# Side-chain replacements in a minibinder against a Campylobacter concisus carrier domain-containing protein

Target, the carrier domain-containing protein: MNEAKKLLTEISKGDISENEQNLLTGGIIDSLDVMELVELISKKFGEINASDINSSDFESISAINSLINRIKAKND

Starting minibinder, 92 residues: SEKEEIKKIVEKMKGAESPEEVLKISALLKPLVKALITDEKKREKLLKVVDREGKNAVVLIERKEKKGIPPSKALEFMVQLEKQIIEKILDQ

Predicted complex (target, then binder):
């Protein structure tokens, strides 16, 4: 299940290609979008601290999915 | 270094309590980027990021004030992201 794509859809950013590698640096999403994603991840999958986040975590759908999996594992 | 000097000024946004403080910091960053970053493409990308992130921080403060919520934790996160984006652009 593509959790990242679900979350991006929730913030009205669902039309993003799986191939996109510059979501944040390319301006497709911005830091406000990242803030919303972090809140959704925290509510659904477990607590996130600001120090645990790297900007590269938000550059692709794959990277966001990897972050979600790390947060799930951390809260296991 | 140029990277560290720019990031140090961005760090000041963590303490911002009003949109005016954020805009002052953003206004300091723009001439600093112009003076320190000689690569034209990196300079242009960085100026866009500084402008965008300053505006986003203003929006964030305004949203948190509307809800009666302190903006400080969210600003810390935005500042961390901005510093990392700056580093990525400069290290390309």
């Amino acid at each position: 299940m593509n959790e990242a794509k679900k979350l991006l859809t929730e913030i009205s950013k669902g039309d993003i290609s799986e191939n996109e590698q510059n979501l944040l640096t390319g301006g497709i999403i911005d830091s406000l979008d990242v803030m919303e994603l972090v809140e959704l991840i925290s509510k659904k999958f477990g607590e996130i601290n600001a120090s645990d986040i790297n900007s590269s975590d938000f550059e692709s759908i794959s990277a966001i999915n990897s972050l979600i999996n790390r947060i799930k594992a951390k809260n296991d | 270094s140029e990277k560290e000097e720019i990031k140090k000024i961005v760090e000041k946004m963590k303490g911002a309590e009003s949109p005016e403080e954020v805009l002052k910091i953003s206004a300091l960053l723009k001439p600093l980027v112009k003076a320190l970053i000689t690569d034209e493409k990196k300079r242009e990308k960085l100026l866009k990021v500084v402008d965008r992130e300053g505006k986003n921080a203003v929006v964030l403060i305004e949203r948190k004030e509307k809800k009666g919520i302190p903006p400080s934790k969210a600003l810390e996160f935005m500042v961390q992201l901005e510093k990392q984006i700056i580093e990525k652009i400069l290290d390309q």

All structures here are predictions, and every binding outcome is computed from their interfaces rather than measured.

## Variant 1: F77L and M78H

In binder helix 4, Phe77 rests against target Met35, Val38, Ala50 and Ile53, and Met78 against target Ser31. Replacing both is predicted to strengthen binding greatly, and this variant becomes the template, the design to which later replacements are added and compared.

Leu77 keeps the same partners except Val38, while His78 only grazes Ser31 and Met35. Binder Arg52 and Glu53 gain hydrogen bonds to the target backbone. Smaller leucine may let the helices settle more favorably, though neither replacement is isolated.

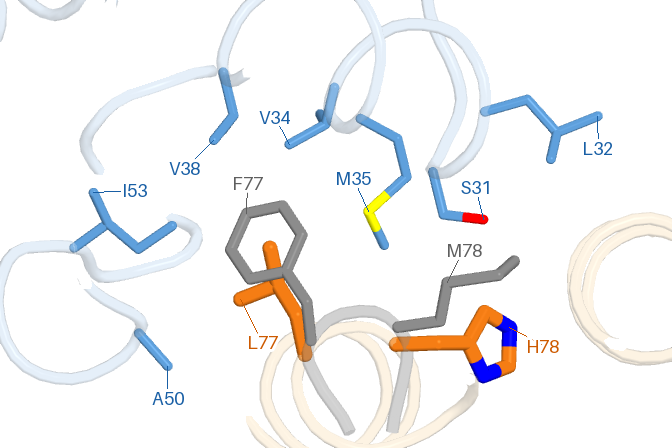
F77L and M78H near target Ser31, Met35, Ala50 and Ile53, with old side chains gray, new ones orange and target residues blue. These views use one predicted model apiece and draw its polar contacts as dashes; the text follows the consensus of the predictions, so the two can differ.

## Variant 2: Q84S and I85L

Further along helix 4, binder Gln84 touches target Asn54 and hydrogen-bonds to the Ser55 backbone, while binder Ile85 contacts target Leu24. The variant ranks better and becomes the template.

Ser84 hydrogen-bonds to both the backbone and side chain of Ser55. Leu85 reaches target Leu24, Thr25 and Ser55, and binder Lys73 gains a salt bridge with target Glu47. A short polar residue beside a leucine probably allows a closer approach to Ser55.

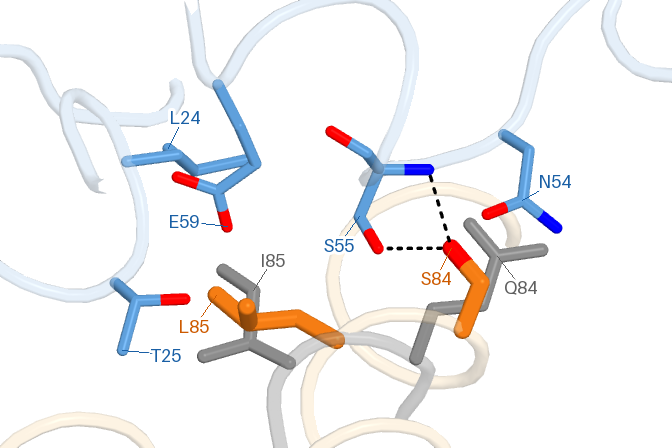
Q84S and I85L beside target Leu24, Thr25, Asn54 and Ser55.

## Variant 3: S84N and K88P

Binder Ser84 bonds to target Ser55, and Lys88, one turn later, forms a hydrogen bond with target Thr25 and a salt bridge with target Glu59. Predicted binding is much weaker, so the template stays.

Asn84 touches Ser55 without hydrogen bonding, and Pro88 has no lasting partner. Proline lacks both the positive charge and a backbone amide hydrogen, so it may also disturb the end of helix 4.

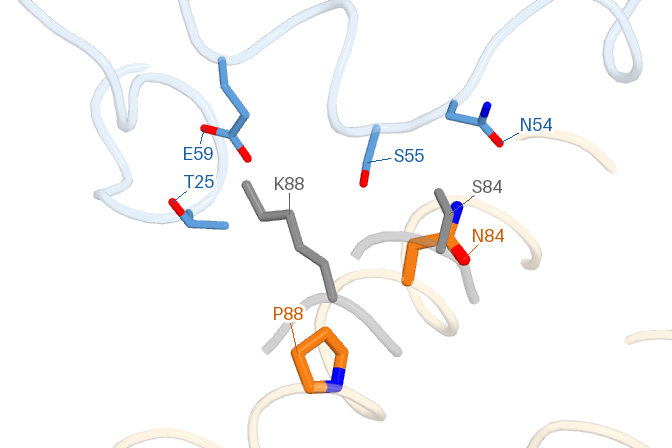
S84N and K88P with target Thr25, Ser55 and Glu59.

## Variant 4: R63K and I89L

Binder Arg63, in helix 3, only brushes target Leu32, and Ile89, near the end of helix 4, lies against target Thr25. The ranking is essentially unchanged, and neither replacement is kept.

Lys63 remains marginal, and Leu89 touches Thr25 more lightly. These peripheral positions seem to tolerate changes that preserve charge or hydrophobicity.

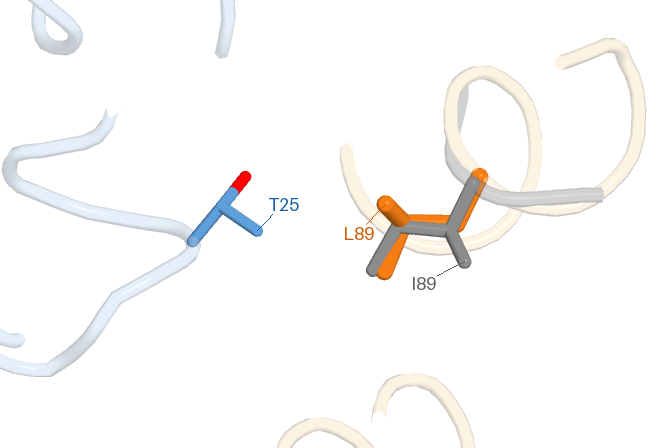
I89L next to target Thr25.

## Variant 5: L77M and L85T

Binder Leu77 contacts target Met35, Asn49, Ala50 and Ile53, while Leu85 meets target Leu24, Thr25 and Ser55. This variant ranks far worse and is dropped.

Met77 extends further, adding target Val38 and Ile48, but Thr85 retains only Thr25. Losing the hydrophobic contact with Leu24 is a plausible cause, although a cost from the longer methionine cannot be excluded.

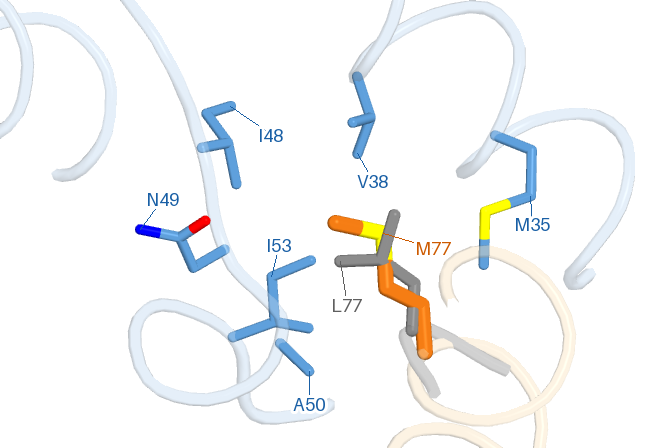
L77M among target Met35, Val38, Ile48, Ala50 and Ile53.

## Variant 6: N56L and R63E

In helix 3, binder Asn56 hydrogen-bonds to target Asp30 and Ser31 and touches Leu32, which binder Arg63 skims. The pair is predicted to weaken binding and is not retained.

Leu56 lies against Asp30 without hydrogen bonds, and Glu63 makes no consistent contact. A nonpolar side chain probably suits this aspartate poorly, and added negative charge may be unfavorable near an acidic target helix.

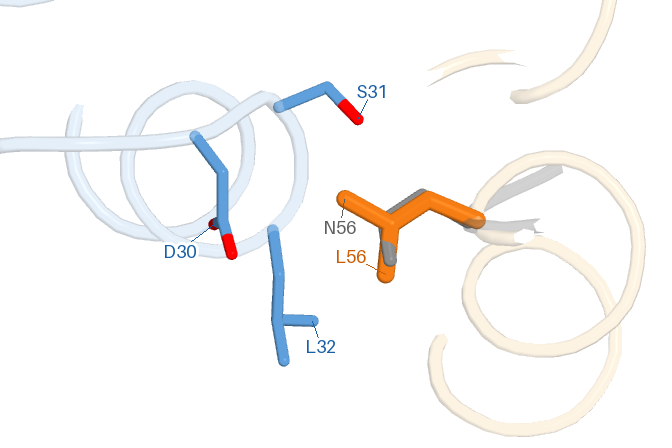
N56L facing target Asp30, Ser31 and Leu32.

## Variant 7: L36E and V59T

Binder Leu36, in helix 2, has no regular target contact, whereas Val59, in helix 3, leans on target Leu32. Predicted binding is stronger, and both replacements enter the template.

Binder Glu36 also stays clear of the target, and Thr59, similar in shape to valine, still meets Leu32. The contacts do not explain the gain.

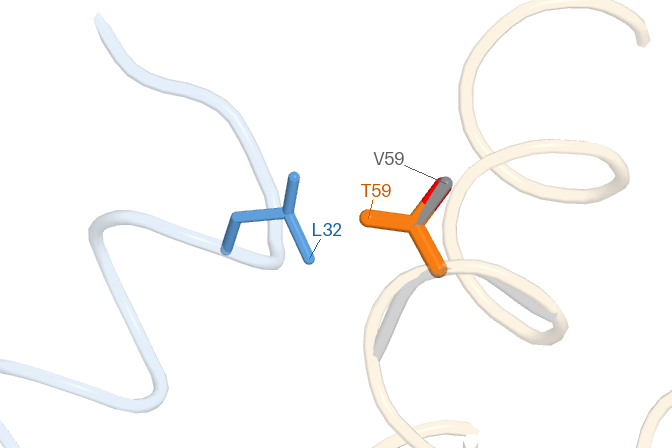
V59T alongside target Leu32.

## Variant 8: R52S and L77E

Binder Arg52, in helix 3, hydrogen-bonds to the backbone of target Leu24 and lies against Asp30. Binder Leu77 covers the patch around target Met35 and Ile53. The changes are predicted to weaken binding sharply and are discarded.

Neither new residue holds a contact, the binder shifts position, and its Glu53 releases target Ser31. Serine probably lacks the necessary reach, while glutamate brings charge to a largely nonpolar patch.

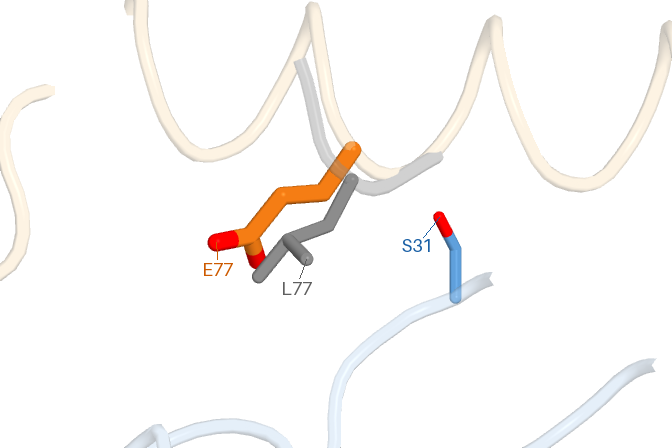
L77E with target Ser31, showing the old binder laid onto the new pose.

## Variant 9: R52Q and E76L

Binder Arg52 spans target Leu24 and Asp30, while Glu76, in helix 4, scarcely reaches target Ala50. The variant ranks far below the template, which is kept.

Gln52 loses the backbone hydrogen bond and only brushes Asp30. Leu76 is as marginal as its predecessor, so the loss of arginine's length and positive charge is the likelier cause.

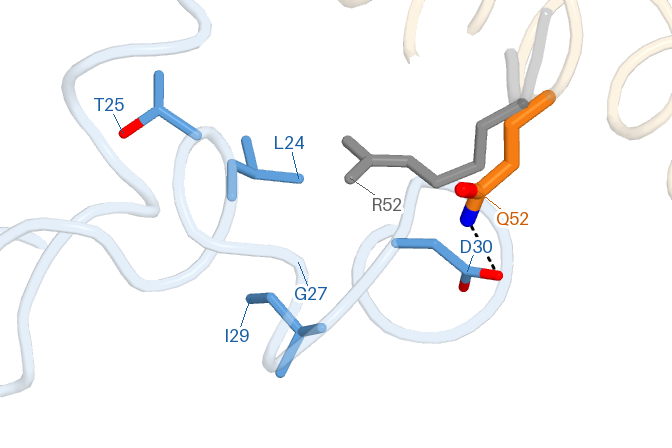
R52Q near target Leu24, Thr25 and Asp30.

## Variant 10: E53D and L81Y

Binder Glu53, in helix 3, hydrogen-bonds to the backbone and side chain of target Ser31. Leu81, in helix 4, sits among target Leu24, Ser31, Val34, Ser55 and Phe58. Predicted binding is far weaker, and the template stands.

No reliable binding arrangement emerges, so new contacts cannot be assigned. Aspartate may be too short for Ser31, and tyrosine too bulky for the leucine's site.

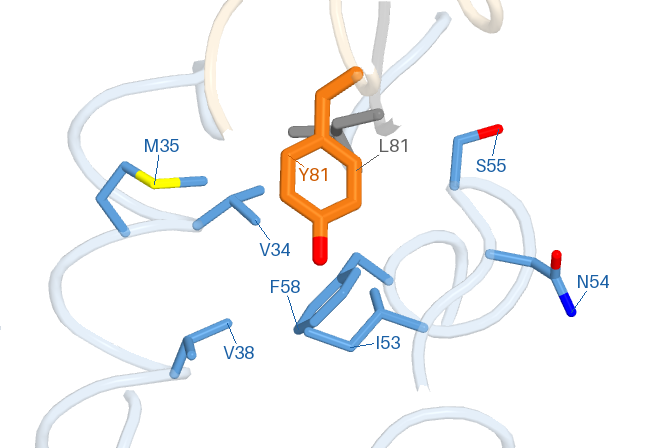
L81Y with target Val34, Ile53, Ser55 and Phe58.

## Variant 11: R52I and K64Y

Binder Arg52 engages target Leu24 and Asp30, and Lys64, later in helix 3, lightly touches target Glu39. The result ranks much worse and is set aside.

Tyr64 contacts target Met35 and hydrogen-bonds to Glu39, but Ile52 hardly reaches Asp30 and loses the bond to Leu24. As with serine and glutamine, the missing arginine may be the problem, and the new peripheral contacts do not compensate.

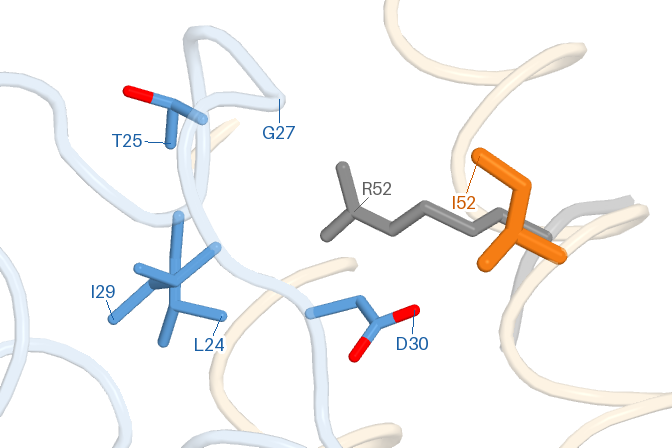
R52I near target Leu24, Gly27 and Asp30.

## Variant 12: K73Q and L81Y

In helix 4, binder Lys73 forms a salt bridge with target Glu47 and a hydrogen bond to the Ile48 backbone. Binder Leu81 occupies the site lined by target Leu24, Val34 and Phe58. Predicted binding is considerably weaker, and neither change is kept.

Gln73 preserves the hydrogen bond but not the salt bridge. Tyr81 retains Val34, Ser55 and Phe58, but exchanges Leu24 and Ser31 for target Asn54. Both tyrosine variants fare poorly, suggesting that the ring fits badly, though each carries another replacement.

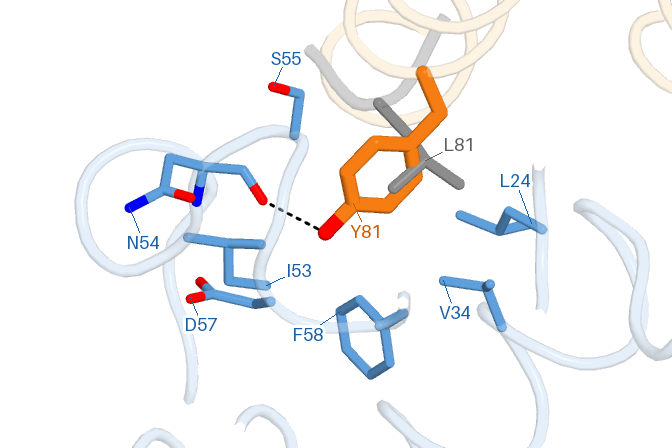
L81Y among target Leu24, Val34, Asn54, Ser55 and Phe58.

## Variant 13: T59L and Q80E

Binder Thr59 touches target Leu32. Gln80, in helix 4, contacts target Ala50 and Ile53 and hydrogen-bonds to the Ile53 backbone. This combination ranks worse and is not adopted.

Leu59 only grazes Leu32 despite its greater size, and Glu80 keeps Ile53 but loses the hydrogen bond. Glutamine's amide can donate to a backbone carbonyl whereas charged glutamate cannot, which may contribute.

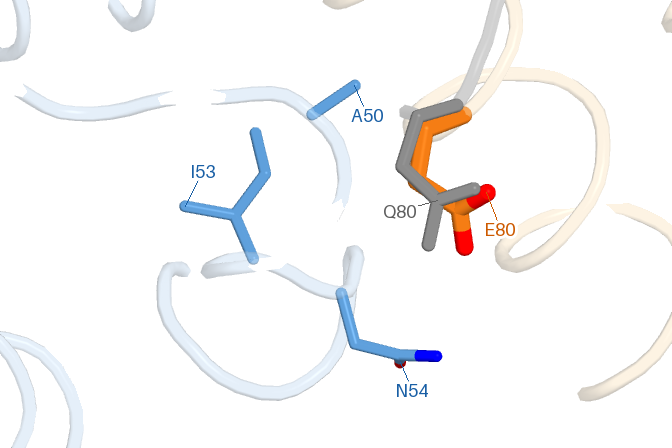
Q80E beside target Ala50, Ile53 and Asn54.

## Variant 14: H78N and K88F

In the current template, binder His78 hydrogen-bonds to target Ser31, while Lys88 binds target Thr25 and Glu59. Replacing them is predicted to weaken binding substantially, leaving the template unchanged.

Asn78 makes only faint contact with Ser31. Phe88 rests on Thr25 without the hydrogen bond or salt bridge, and binder Glu53 and Asn56 also lose hydrogen bonds. Weakened polar anchoring at both sites probably accounts for the decline.

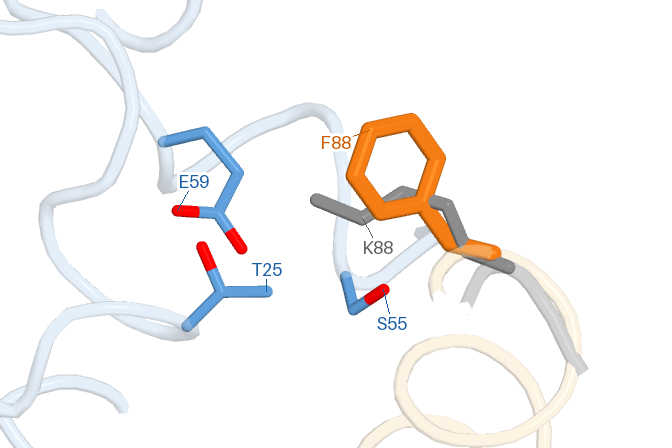
K88F with target Thr25, Ser55 and Glu59.

## Variant 15: L60V and L81M

Binder Leu60, in helix 3, lies across target Leu32 and Met35, and Leu81 fills the site between target Leu24, Ser31 and Phe58. Predicted binding is weaker, so both leucines stay.

Val60 keeps the same partners. Met81 gives up Leu24 and Ser31 for target Ile53 and Asn54, resembling the shift seen with tyrosine. Leucine's shape may matter here as well as its hydrophobicity.

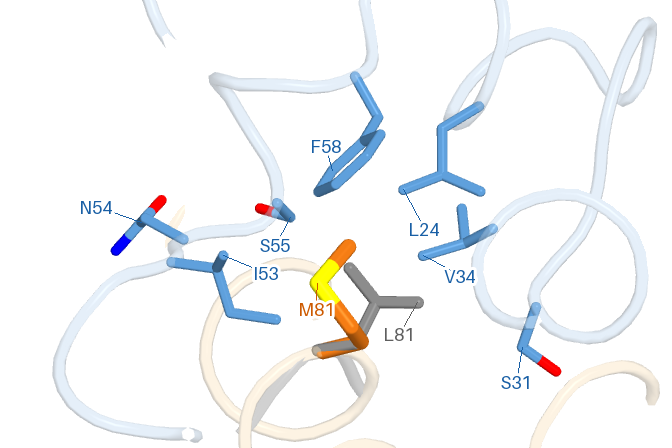
L81M among target Leu24, Val34, Ile53, Asn54 and Phe58.

## Variant 16: H78N and S84H

Binder His78 and Ser84 hydrogen-bond to target Ser31 and Ser55, respectively. The variant ranks far worse and is dropped.

Asn78 does bond to Ser31 here, although binder Glu53 again loses its bond to that residue's backbone. His84 reaches target Glu59 but no longer hydrogen-bonds to Ser55. Together with the glutamine and asparagine results, this suggests that position 84 favors a small side chain.

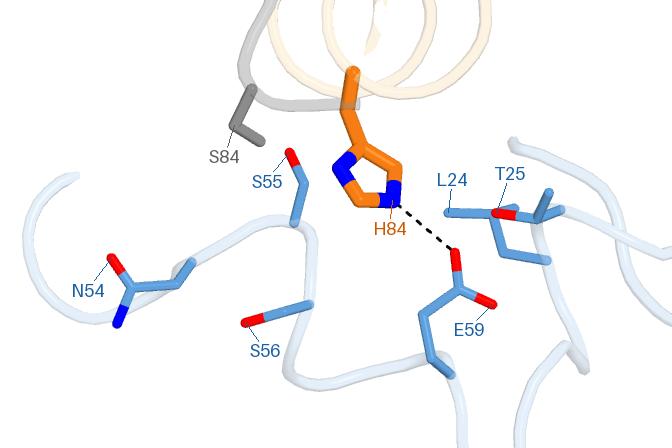
S84H near target Asn54, Ser55 and Glu59.

## Variant 17: K45Q and Q80M

Binder Lys45, in helix 3, touches target Thr25, and Gln80 lies against target Ala50 and Ile53, bonding to the latter's backbone. The replacements are predicted to weaken binding markedly and are not carried forward.

Gln45 maintains its contact, but Met80 only skims both partners and loses the hydrogen bond. This again points to the glutamine amide, though removing a positive charge at position 45 could also matter.

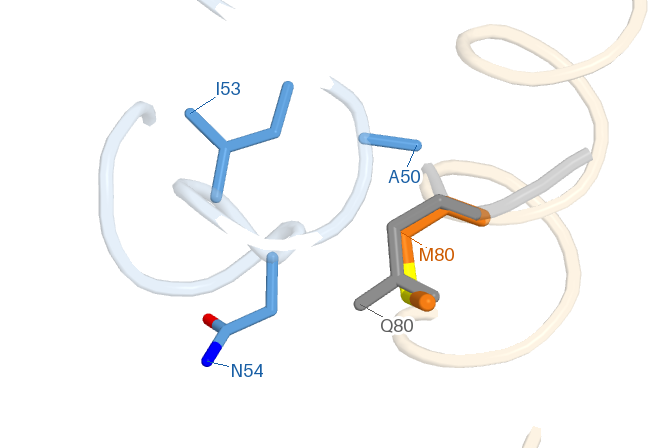
Q80M beside target Ala50, Ile53 and Asn54.

## Variant 18: N56E and L60W

Binder Asn56 hydrogen-bonds to target Asp30 and Ser31, and Leu60 contacts target Leu32 and Met35. Predicted binding is much weaker, and the template is retained.

Glu56 still bonds to Ser31 but places its negative charge close to Asp30. Trp60 loses Met35, and binder Arg52 and Glu53 lose contacts nearby. Charge repulsion and excess bulk are both plausible causes.

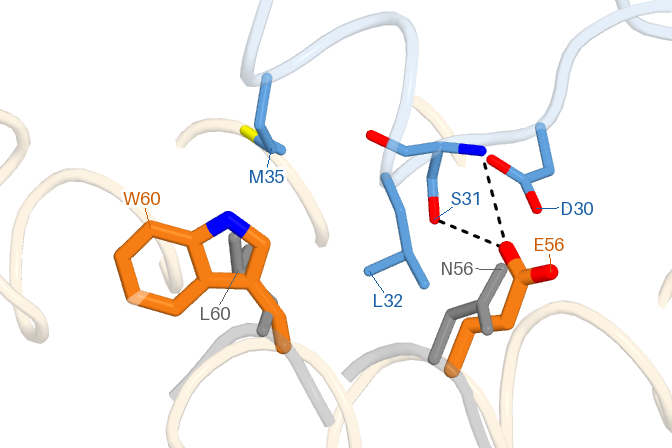
N56E and L60W facing target Asp30, Ser31, Leu32 and Met35.

## The final design and the target's preferences

Variant 7 is the best overall, carrying L36E, V59T, F77L, M78H, Q84S and I85L. It ranks far better than the starting design, and its interface is predicted with confidence.

Final sequence: SEKEEIKKIVEKMKGAESPEEVLKISALLKPLVKAEITDEKKREKLLKVVDREGKNAVTLIERKEKKGIPPSKALELHVQLEKSLIEKILDQ

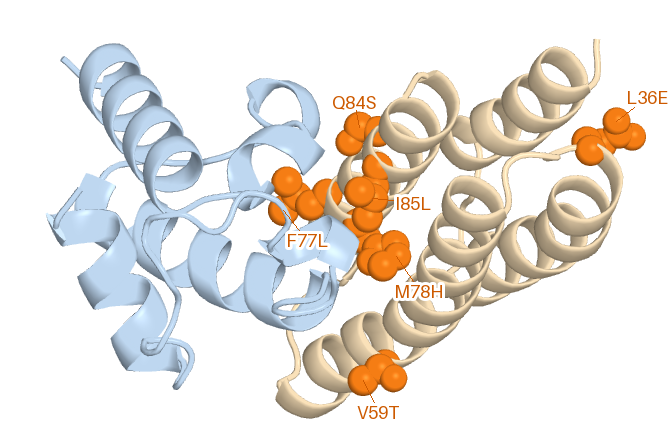
The final complex, with the target pale blue, the binder pale orange and side chains that differ from the start as orange spheres.

Binder helices 3 and 4 carry the interface. Because replacements come in pairs, preferences at individual positions remain inferences. The predictions favor leucines for the nonpolar surfaces: binder Leu77 against target Met35 and Ile53, Leu81 among target Leu24, Val34 and Phe58, Leu85 against target Leu24, and Leu60 across target Leu32 and Met35.

Around these, they favor polar side chains of suitable reach. Binder Arg52 meets the target Leu24 backbone and Asp30, while binder Glu53, Asn56 and His78 bond to target Ser31. Binder Gln80 bonds to the target Ile53 backbone, and small Ser84 to target Ser55. Binder Lys73 and Lys88 offer positive charge to target Glu47 and Glu59.

The predictions disfavor aromatic bulk at binder positions 60, 77 and 81, larger residues at 84, negative charge at 56, 77 and 80, and loss of Arg52 or Lys88. Conservative changes at 63 and 89 appear tolerated, but new peripheral contacts do not seem to offset the loss of central ones.